# Side-chain swaps in a minibinder against an FMN reductase-like protein

The target was an NADPH-dependent FMN reductase-like domain-containing protein from Bdellovibrionota.

Target sequence: MKKIVIIAASDNENLKLAKKFKLLLSKKACEIVLWNLVSIDLPMYTQKREKEKIPGDIFEFMRILEVADSIIFITPEYNGGVPPILSNFLAWISRSGKQDWRKCFNKKQAALATHSGNGGLRVLSALRVQLVYLGMNVIGREVVTTYDNELNQNDLVDVVNQLID

Starting 64-residue minibinder: KKRREEFEMRGITIEVVVDADDEDDDDDVTAASLIRRAKKAQADDEDGDDIRFLYRALIALVYR

Computed backbone of the complex, before any changes:
Amino acid sequence: MKKIVIIAASDNENLKLAKKFKLLLSKKACEIVLWNLVSIDLPMYTQKREKEKIPGDIFEFMRILEVADSIIFITPEYNGGVPPILSNFLAWISRSGKQDWRKCFNKKQAALATHSGNGGLRVLSALRVQLVYLGMNVIGREVVTTYDNELNQNDLVDVVNQLID
Amino acid sequence: KKRREEFEMRGITIEVVVDADDEDDDDDVTAASLIRRAKKAQADDEDGDDIRFLYRALIALVYR
């Protein structure tokens, strides 16, 4: 049975998009975890904080990610790039792996989605580069929405089908 | 027979497939029993540490 993690990097429209992925995946033979990074509210990663105390939630996230088959990243575009909250999450996970910094990502499938003002070309490109560096196999089809352009259901279904294949 | 059970705690939603034929007995450590106990703890407005413990046990069972 596939194990899928959904990560929402902001509230509102991106969380709604994350829930649409969850709803469709709920009709399939898979297990689902959805993380709302806003509500989880991780402290800012620093080397100082890593040495003092790694947040307990990080170890639970790493356990889930290590056995997950796929990760769906739903992100806004802030200043043409990856928002601080998502970069912070990635830093905590990779740094907490110590020498094995790719272990929670390497060889796993990734899907990218955004709700953004201008379609998120820059954020999705930047995130794809980071995830490939972490060793992920990123699905080519992306799910993009804006206030003016509603969700393309065919893109959503295509991505979900690739995740459970 | 399988069904889906869902549990939510502070920004984390977990949805698992459980065996519908499992007995409803808290002495058994199953995904269904851990979800039932976690939901009851939330409904009783119990300490977040107790709910966190049940969540960790559920994760250890499902994501081992």

Binding was never measured; all structures and outcomes described here were computational predictions.

## 1. Val62→Leu

Val62, in the binder's second helix, made a backbone hydrogen bond to target Lys3. The Val62→Leu mutant was predicted to bind about as tightly as the starting design, which remained the current lead. Leu62 only grazed target Lys3, while binder Tyr63 gained contact with target Arg63. The larger side chain apparently offered no net advantage.

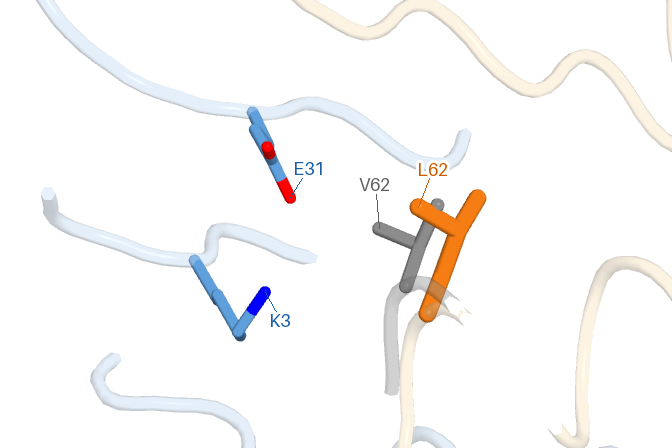
Val62→Leu beside target Lys3 and Glu31, with the old side chain gray, the new one orange and target residues blue. Each close-up shows one of several predicted models, with close polar atoms joined by dashes; some don't hold up in repeat predictions, and the text doesn't count them.

## 2. Arg10→Tyr

From a binder loop, Arg10 hydrogen-bonded to the backbone of target Ser39 and Ile40 and formed a salt bridge with target Asp57. Arg10→Tyr left computed binding roughly level with the current lead and was not kept. The tyrosine merely brushed target Ser39 and Ile40. The arginine's polar bonds probably contributed little, as often happens where water competes for the same partners.

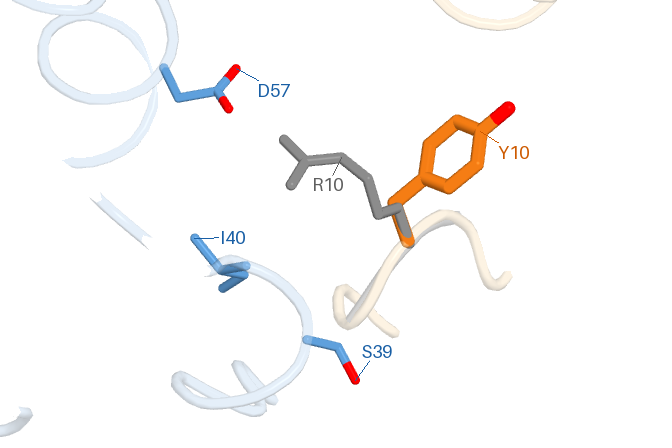
Arg10→Tyr near target Ser39, Ile40 and Asp57.

## 3. Arg56→Ala

Arg56, in the binder's second helix, lay against target Glu60 and formed a salt bridge with it. Following Arg56→Ala, the target was expected to be bound far more weakly than by the current lead, and the swap was dropped. The mutant could not be placed reliably on the target. Alanine has neither arginine's reach nor its charge, suggesting that the lost pairing had helped anchor the helix.

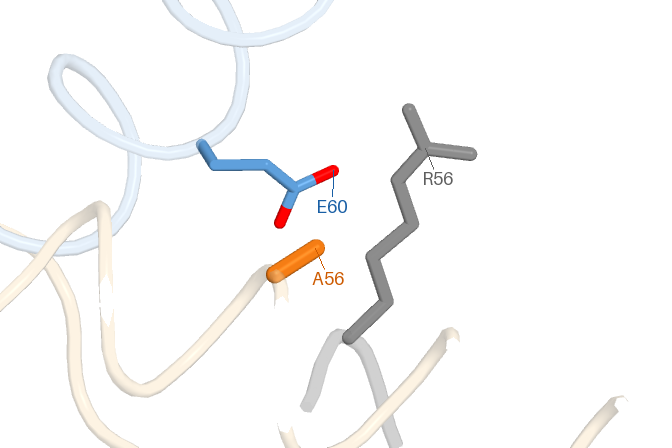
Arg56→Ala, superimposed on the earlier design's pose, with target Glu60.

## 4. Val17→Leu

Val17, in the binder's second strand, rested against target Met1. The prediction for Val17→Leu was improved binding, and this mutant became the current lead. Leu17 still touched target Met1, but also reached target Ala29 and made a backbone hydrogen bond to target Glu31. Elsewhere, binder Glu15 and Val62 gained packing against target Lys22 and Glu31, respectively. The longer hydrophobic side chain probably filled space that valine could not reach.

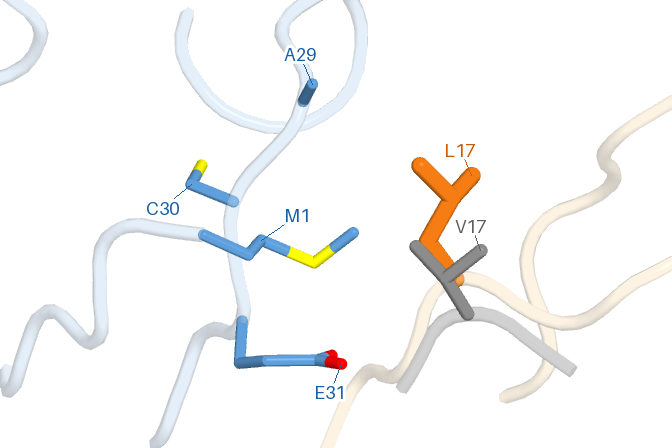
Val17→Leu among target Met1, Ala29, Cys30 and Glu31.

## 5. Phe7→Leu/Glu15→Ser

Phe7, in the binder's first strand, had no persistent target contact. Glu15, in its second, packed against target Lys22 and Ile32, with a salt bridge to the lysine, a backbone pairing with the isoleucine and a hydrogen bond to target Ser26. The Phe7→Leu/Glu15→Ser mutant was modelled as a far looser binder than the current lead and was discarded.

No dependable binding arrangement emerged. Shortening residue 15 could have cost interface contacts, or replacing Phe7 could have disturbed the binder's own fold; this mutant alone could not distinguish the two.

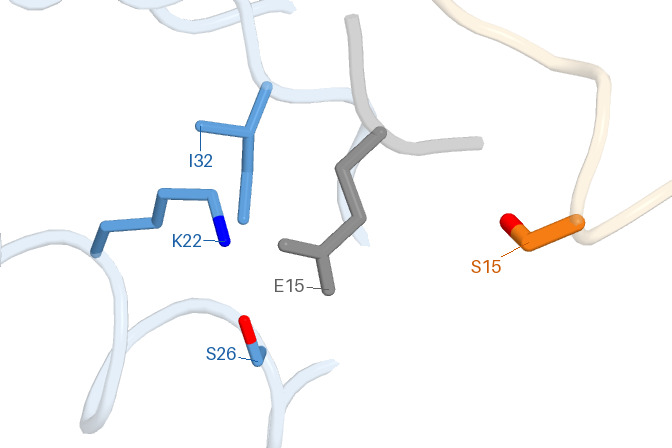
Glu15→Ser, overlaid on the earlier design's pose, with target Lys22, Ser26 and Ile32.

## 6. Glu6→Asp/Tyr63→Glu

Glu6, in the binder's first strand, formed a salt bridge with target Lys22. Tyr63, in its terminal loop, nestled against target Lys3, Val33, Ile64 and Val67. Glu6→Asp/Tyr63→Glu sent predicted binding far below that of the current lead, and neither swap was kept.

The binder's position became uncertain. Putting a carboxylate in place of an aromatic ring on a largely hydrophobic patch was a plausible cause, although the shorter reach of Asp6 may also have mattered.

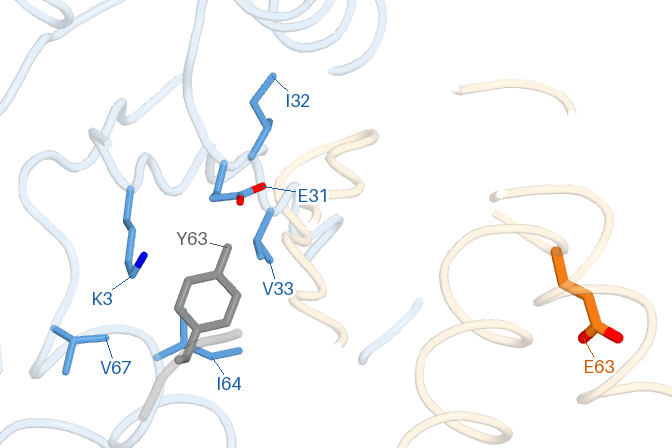
Tyr63→Glu, overlaid on the earlier design's pose, near target Lys3, Val33, Ile64 and Val67.

## 7. Arg4→Gln

Arg4, in the binder's first strand, hydrogen-bonded to the backbone of target Ser26, Lys28 and Cys30 and leaned on that serine. After Arg4→Gln, the target was expected to be bound less well, so the current lead stood.

Gln4 only skimmed target Ser26. Binder Thr13 gained contact with target Lys22, but binder Leu17 lost its hydrogen bond, and binder Ile59 and Val62 lost packing against target Arg63 and Glu31, respectively. Arginine can donate hydrogen bonds to several carbonyls at once, a grip that the shorter, neutral glutamine probably could not reproduce.

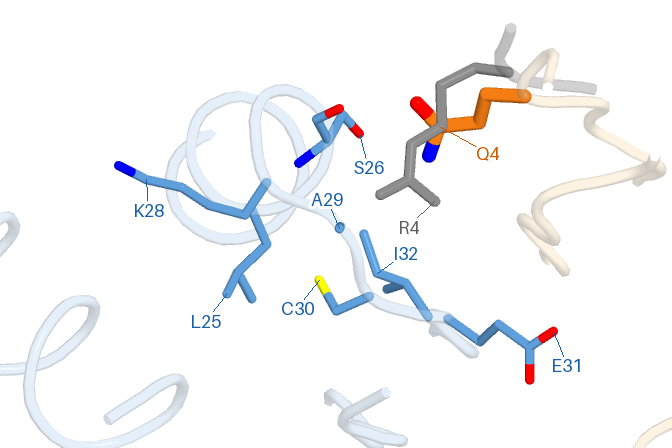
Arg4→Gln beside target Ser26, Lys28, Cys30 and their neighbors.

## 8. Gly11→Trp

Gly11, in the loop before the binder's second strand, made a main-chain hydrogen bond with the backbone of target Asn36. Modelling of Gly11→Trp indicated severely impaired binding, and the current lead was retained. No well-defined complex was obtained. The loop may have needed a backbone conformation favored by glycine, or lacked room for a side chain.

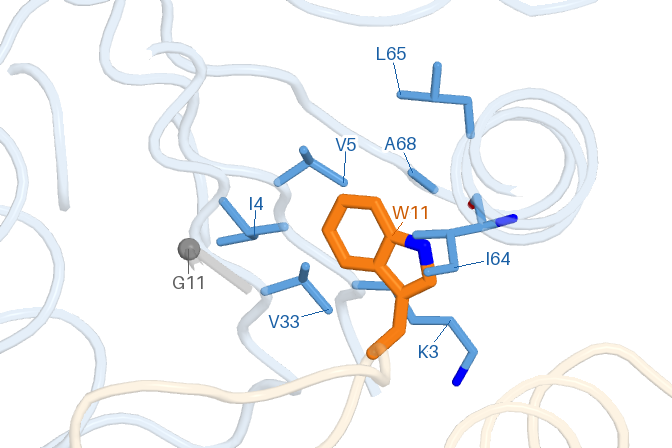
Gly11→Trp, superimposed on the earlier design's pose, with target residues including Lys3, Val5, Val33 and Ile64.

## 9. Glu15→Ser/Phe53→Asp

Binder Glu15 still engaged target Lys22, Ser26 and Ile32, whereas Phe53, in the binder's second helix, had no lasting target contact. The Glu15→Ser/Phe53→Asp mutant was predicted to be a tighter binder than the current lead and replaced it, carrying Leu17 along.

Ser15 kept only the backbone pairing with target Ile32, and Asp53 made no consistent contact. Binder Thr13 gained packing against target Lys22, while binder Arg10 lost its salt bridge to target Asp57. These contacts did not explain the gain, and neither swap could be credited alone. Serine's acceptability here did cast suspicion on Phe7→Leu in mutant 5.

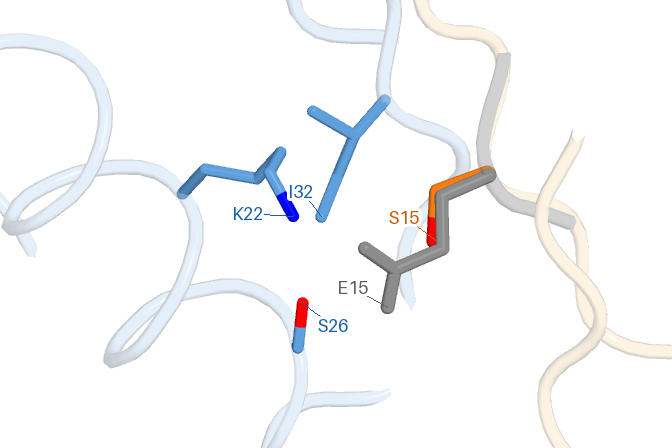
Glu15→Ser with target Lys22, Ser26 and Ile32.

## 10. Leu17→Gln/Tyr63→Arg

Binder Leu17 touched target Met1 and Ala29 and had a backbone hydrogen bond to target Glu31; binder Tyr63 covered target Lys3, Val33, Ile64 and Val67. With Leu17→Gln/Tyr63→Arg, computed binding fell steeply from that of the current lead, and the pair was set aside.

Gln17 made only glancing contact with target Lys28, Ala29 and Cys30, and Arg63 packed against target Val67 alone. Both swaps put strongly polar groups where nonpolar packing had been, so either could have caused the decline.

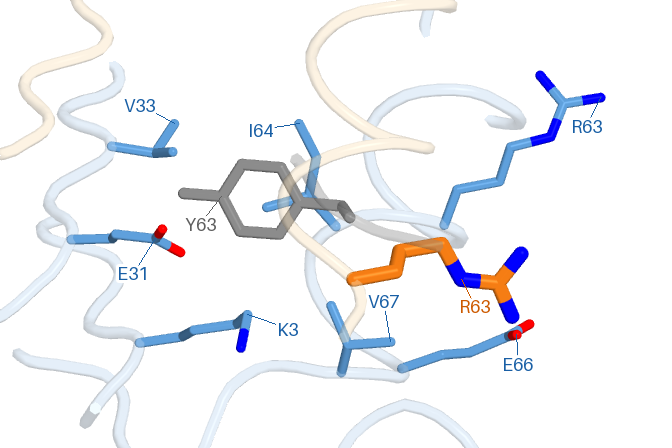
Tyr63→Arg near target Lys3, Val33, Ile64 and Val67.

## 11. Arg64→Pro

The binder's terminal residue, Arg64, lay just within reach of target Arg63 and Val67. Following Arg64→Pro, the target was expected to be bound about as well as by the current lead, which stayed in place. Proline touched the same residues just as lightly. Binder Arg10 regained its salt bridge to target Asp57, and binder Val62 its backbone hydrogen bond to target Lys3, without evident benefit. The terminal side chain appeared to matter little.

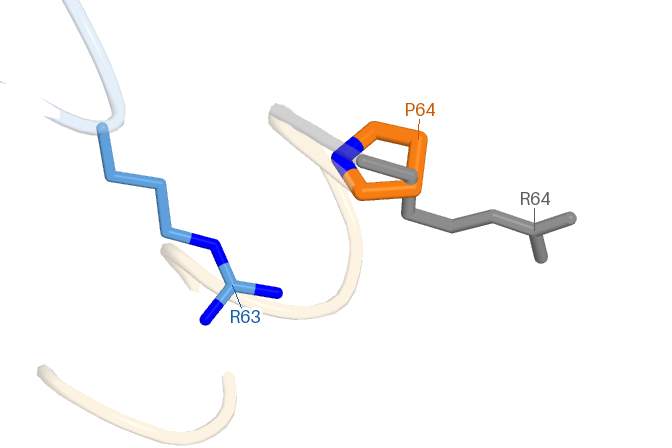
Arg64→Pro beside target Arg63.

## 12. Leu17→Asp

Binder Leu17, which packed against target Met1 and Ala29 and hydrogen-bonded to target Glu31, was next changed alone. The prediction for Leu17→Asp was greatly impaired binding, so the current lead kept its leucine.

Asp17 made only faint contact with target Met1, Lys28, Ala29 and Cys30. Farther away, binder Ile12 and Arg56 lost packing against target Phe61 and Glu60, respectively. A short, charged side chain is costly to strip of water, and the result supported a preference for hydrophobic bulk here.

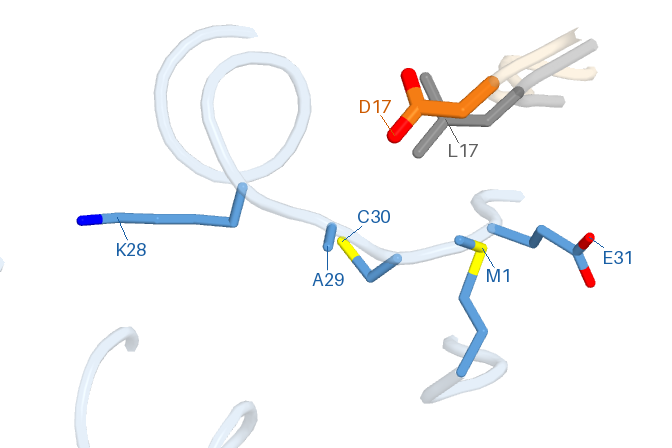
Leu17→Asp among target Met1, Lys28, Ala29, Cys30 and Glu31.

## 13. Ile12→Met

Ile12, in the binder's second strand, sat against a hydrophobic cluster of target Trp35, Ile40 and Phe61. The Ile12→Met mutant was modelled as a tighter binder and became the current lead.

Met12 touched the same cluster, and binder Arg10 recovered its salt bridge to target Asp57. That bridge had also returned in mutant 11 without a gain. A likelier explanation was that flexible, unbranched methionine fitted the aromatic rings more closely.

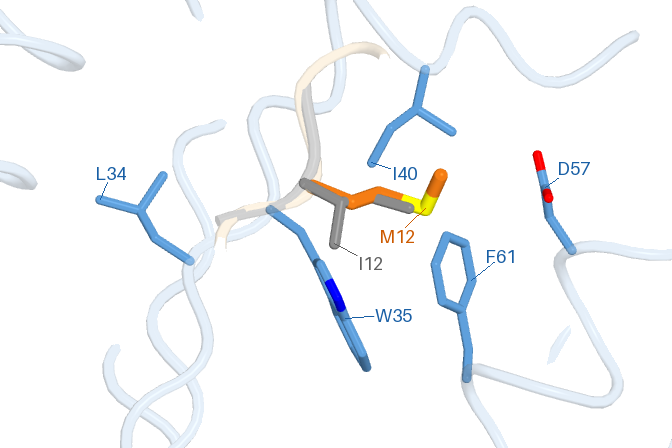
Ile12→Met with target Trp35, Ile40, Asp57 and Phe61.

## 14. Ser15→Asp/Leu17→Met

Binder Ser15 paired through its backbone with target Ile32, while binder Leu17 contacted target Met1, Ala29 and Glu31. Ser15→Asp/Leu17→Met lowered predicted binding relative to the current lead and was not carried forward.

Met17 preserved leucine's contacts. Asp15 kept the backbone pairing, packed against target Lys22 and Ile32, and formed a salt bridge with the lysine. Binder Met12 also reached target Asp57, but binder Thr13 and Ile14 lost their packing against target Lys22 and Val33, respectively. The strand may have been seated less well despite the new salt bridge, though neither swap could be singled out.

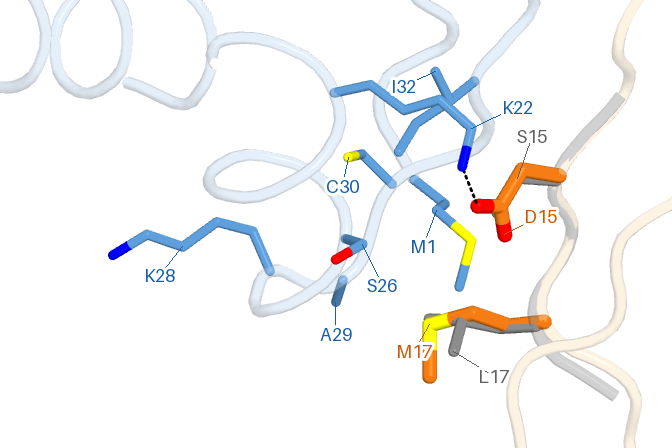
Ser15→Asp/Leu17→Met near target Met1, Lys22, Ala29 and Ile32.

## 15. Val16→Tyr

Val16, in the binder's second strand, rested on target Glu31. After Val16→Tyr, the target was expected to be bound much less well than by the current lead, and valine was retained.

Tyr16 scarcely met target Glu31. Binder Ser15 gained packing against target Ile32, but binder Thr13 and Val62 lost theirs against target Lys22 and Glu31, respectively. The large ring probably fitted poorly in a space suited to a compact, strand-favoring residue.

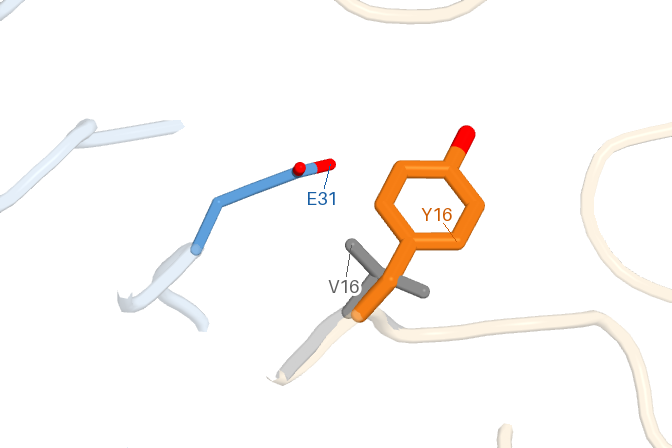
Val16→Tyr beside target Glu31.

## 16. Gly11→Ser

Binder Gly11 still shared a backbone hydrogen bond with target Asn36. Modelling of Gly11→Ser gave sharply impaired binding, leaving the current lead unchanged. As with tryptophan, the binder could not be positioned with confidence. Since even a small side chain was poorly tolerated, the loop probably depended on glycine's backbone freedom or on a very close approach to the target.

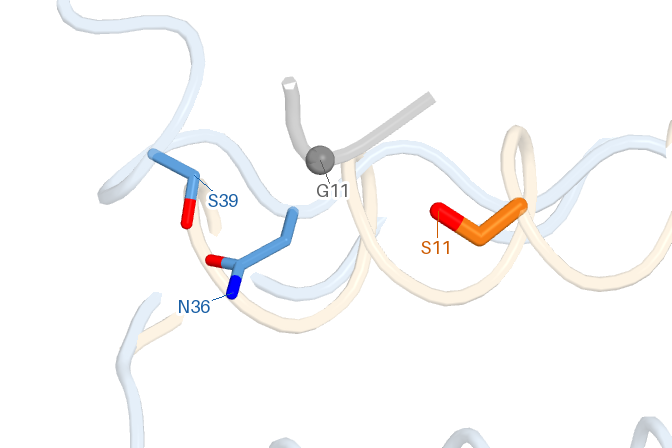
Gly11→Ser, overlaid on the earlier design's pose, with target Asn36 and Ser39.

## 17. Glu8→Asp

Glu8, in the binder's first strand, had no stable contact with the target. The Glu8→Asp mutant was predicted to bind about as tightly as the current lead and was not adopted. Asp8 likewise found no steady partner; binder Met12 gained contact with target Asp57, while binder Thr13 lost contact with target Lys22. Keeping the same charge at a position outside the interface presumably changed little.

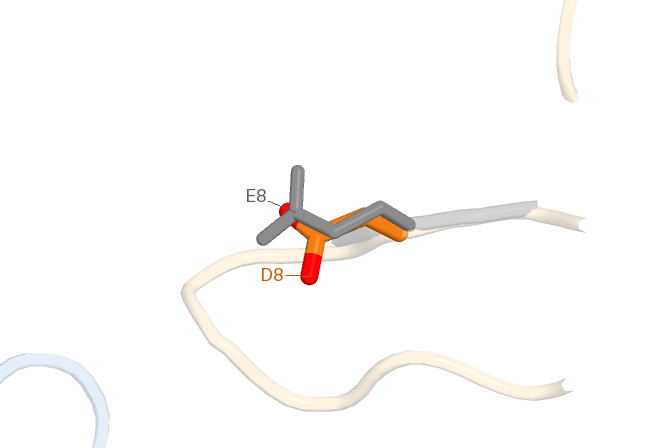
Glu8→Asp, with no target residue near enough to be drawn.

## What the target wants from a binder

The best design overall was mutant 13, which carried Ile12→Met/Glu15→Ser/Val17→Leu/Phe53→Asp. It was predicted to bind far better than the starting design, with a confidently modelled interface.

Final sequence: KKRREEFEMRGMTISVLVDADDEDDDDDVTAASLIRRAKKAQADDEDGDDIRDLYRALIALVYR

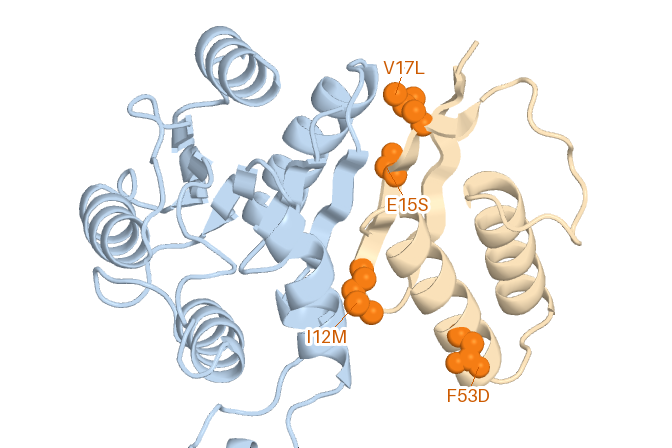
The final complex, with the target pale blue, the binder pale orange and the side chains that differ from the start as orange spheres.

The predictions favored a binder whose residues 11, 13 and 15 paired backbone to backbone with target Asn36, Leu34 and Ile32. Along this stretch of the binder they preferred glycine at 11, methionine at 12 against target Trp35, Ile40 and Phe61, compact valine at 16, and leucine at 17 against target Met1 and Ala29. Binder position 15 needed no salt bridge, at least when serine there was accompanied by Asp53.

Around the strand, the predictions favored keeping binder Arg4 for the backbone of target Ser26, Lys28 and Cys30, and binder Arg56 for target Glu60. Binder Tyr63 seemed to suit the hydrophobic patch of target Val33, Ile64 and Val67, and binder Phe7 may have supported the fold, although neither was changed alone. The swaps tried at binder positions 8, 10, 62 and 64 made little difference.

The predictions argued against giving the binder a side chain at 11, a bulky ring at 16 or a negative charge at 17, and against shorter, neutral replacements for the arginines at 4 and 56.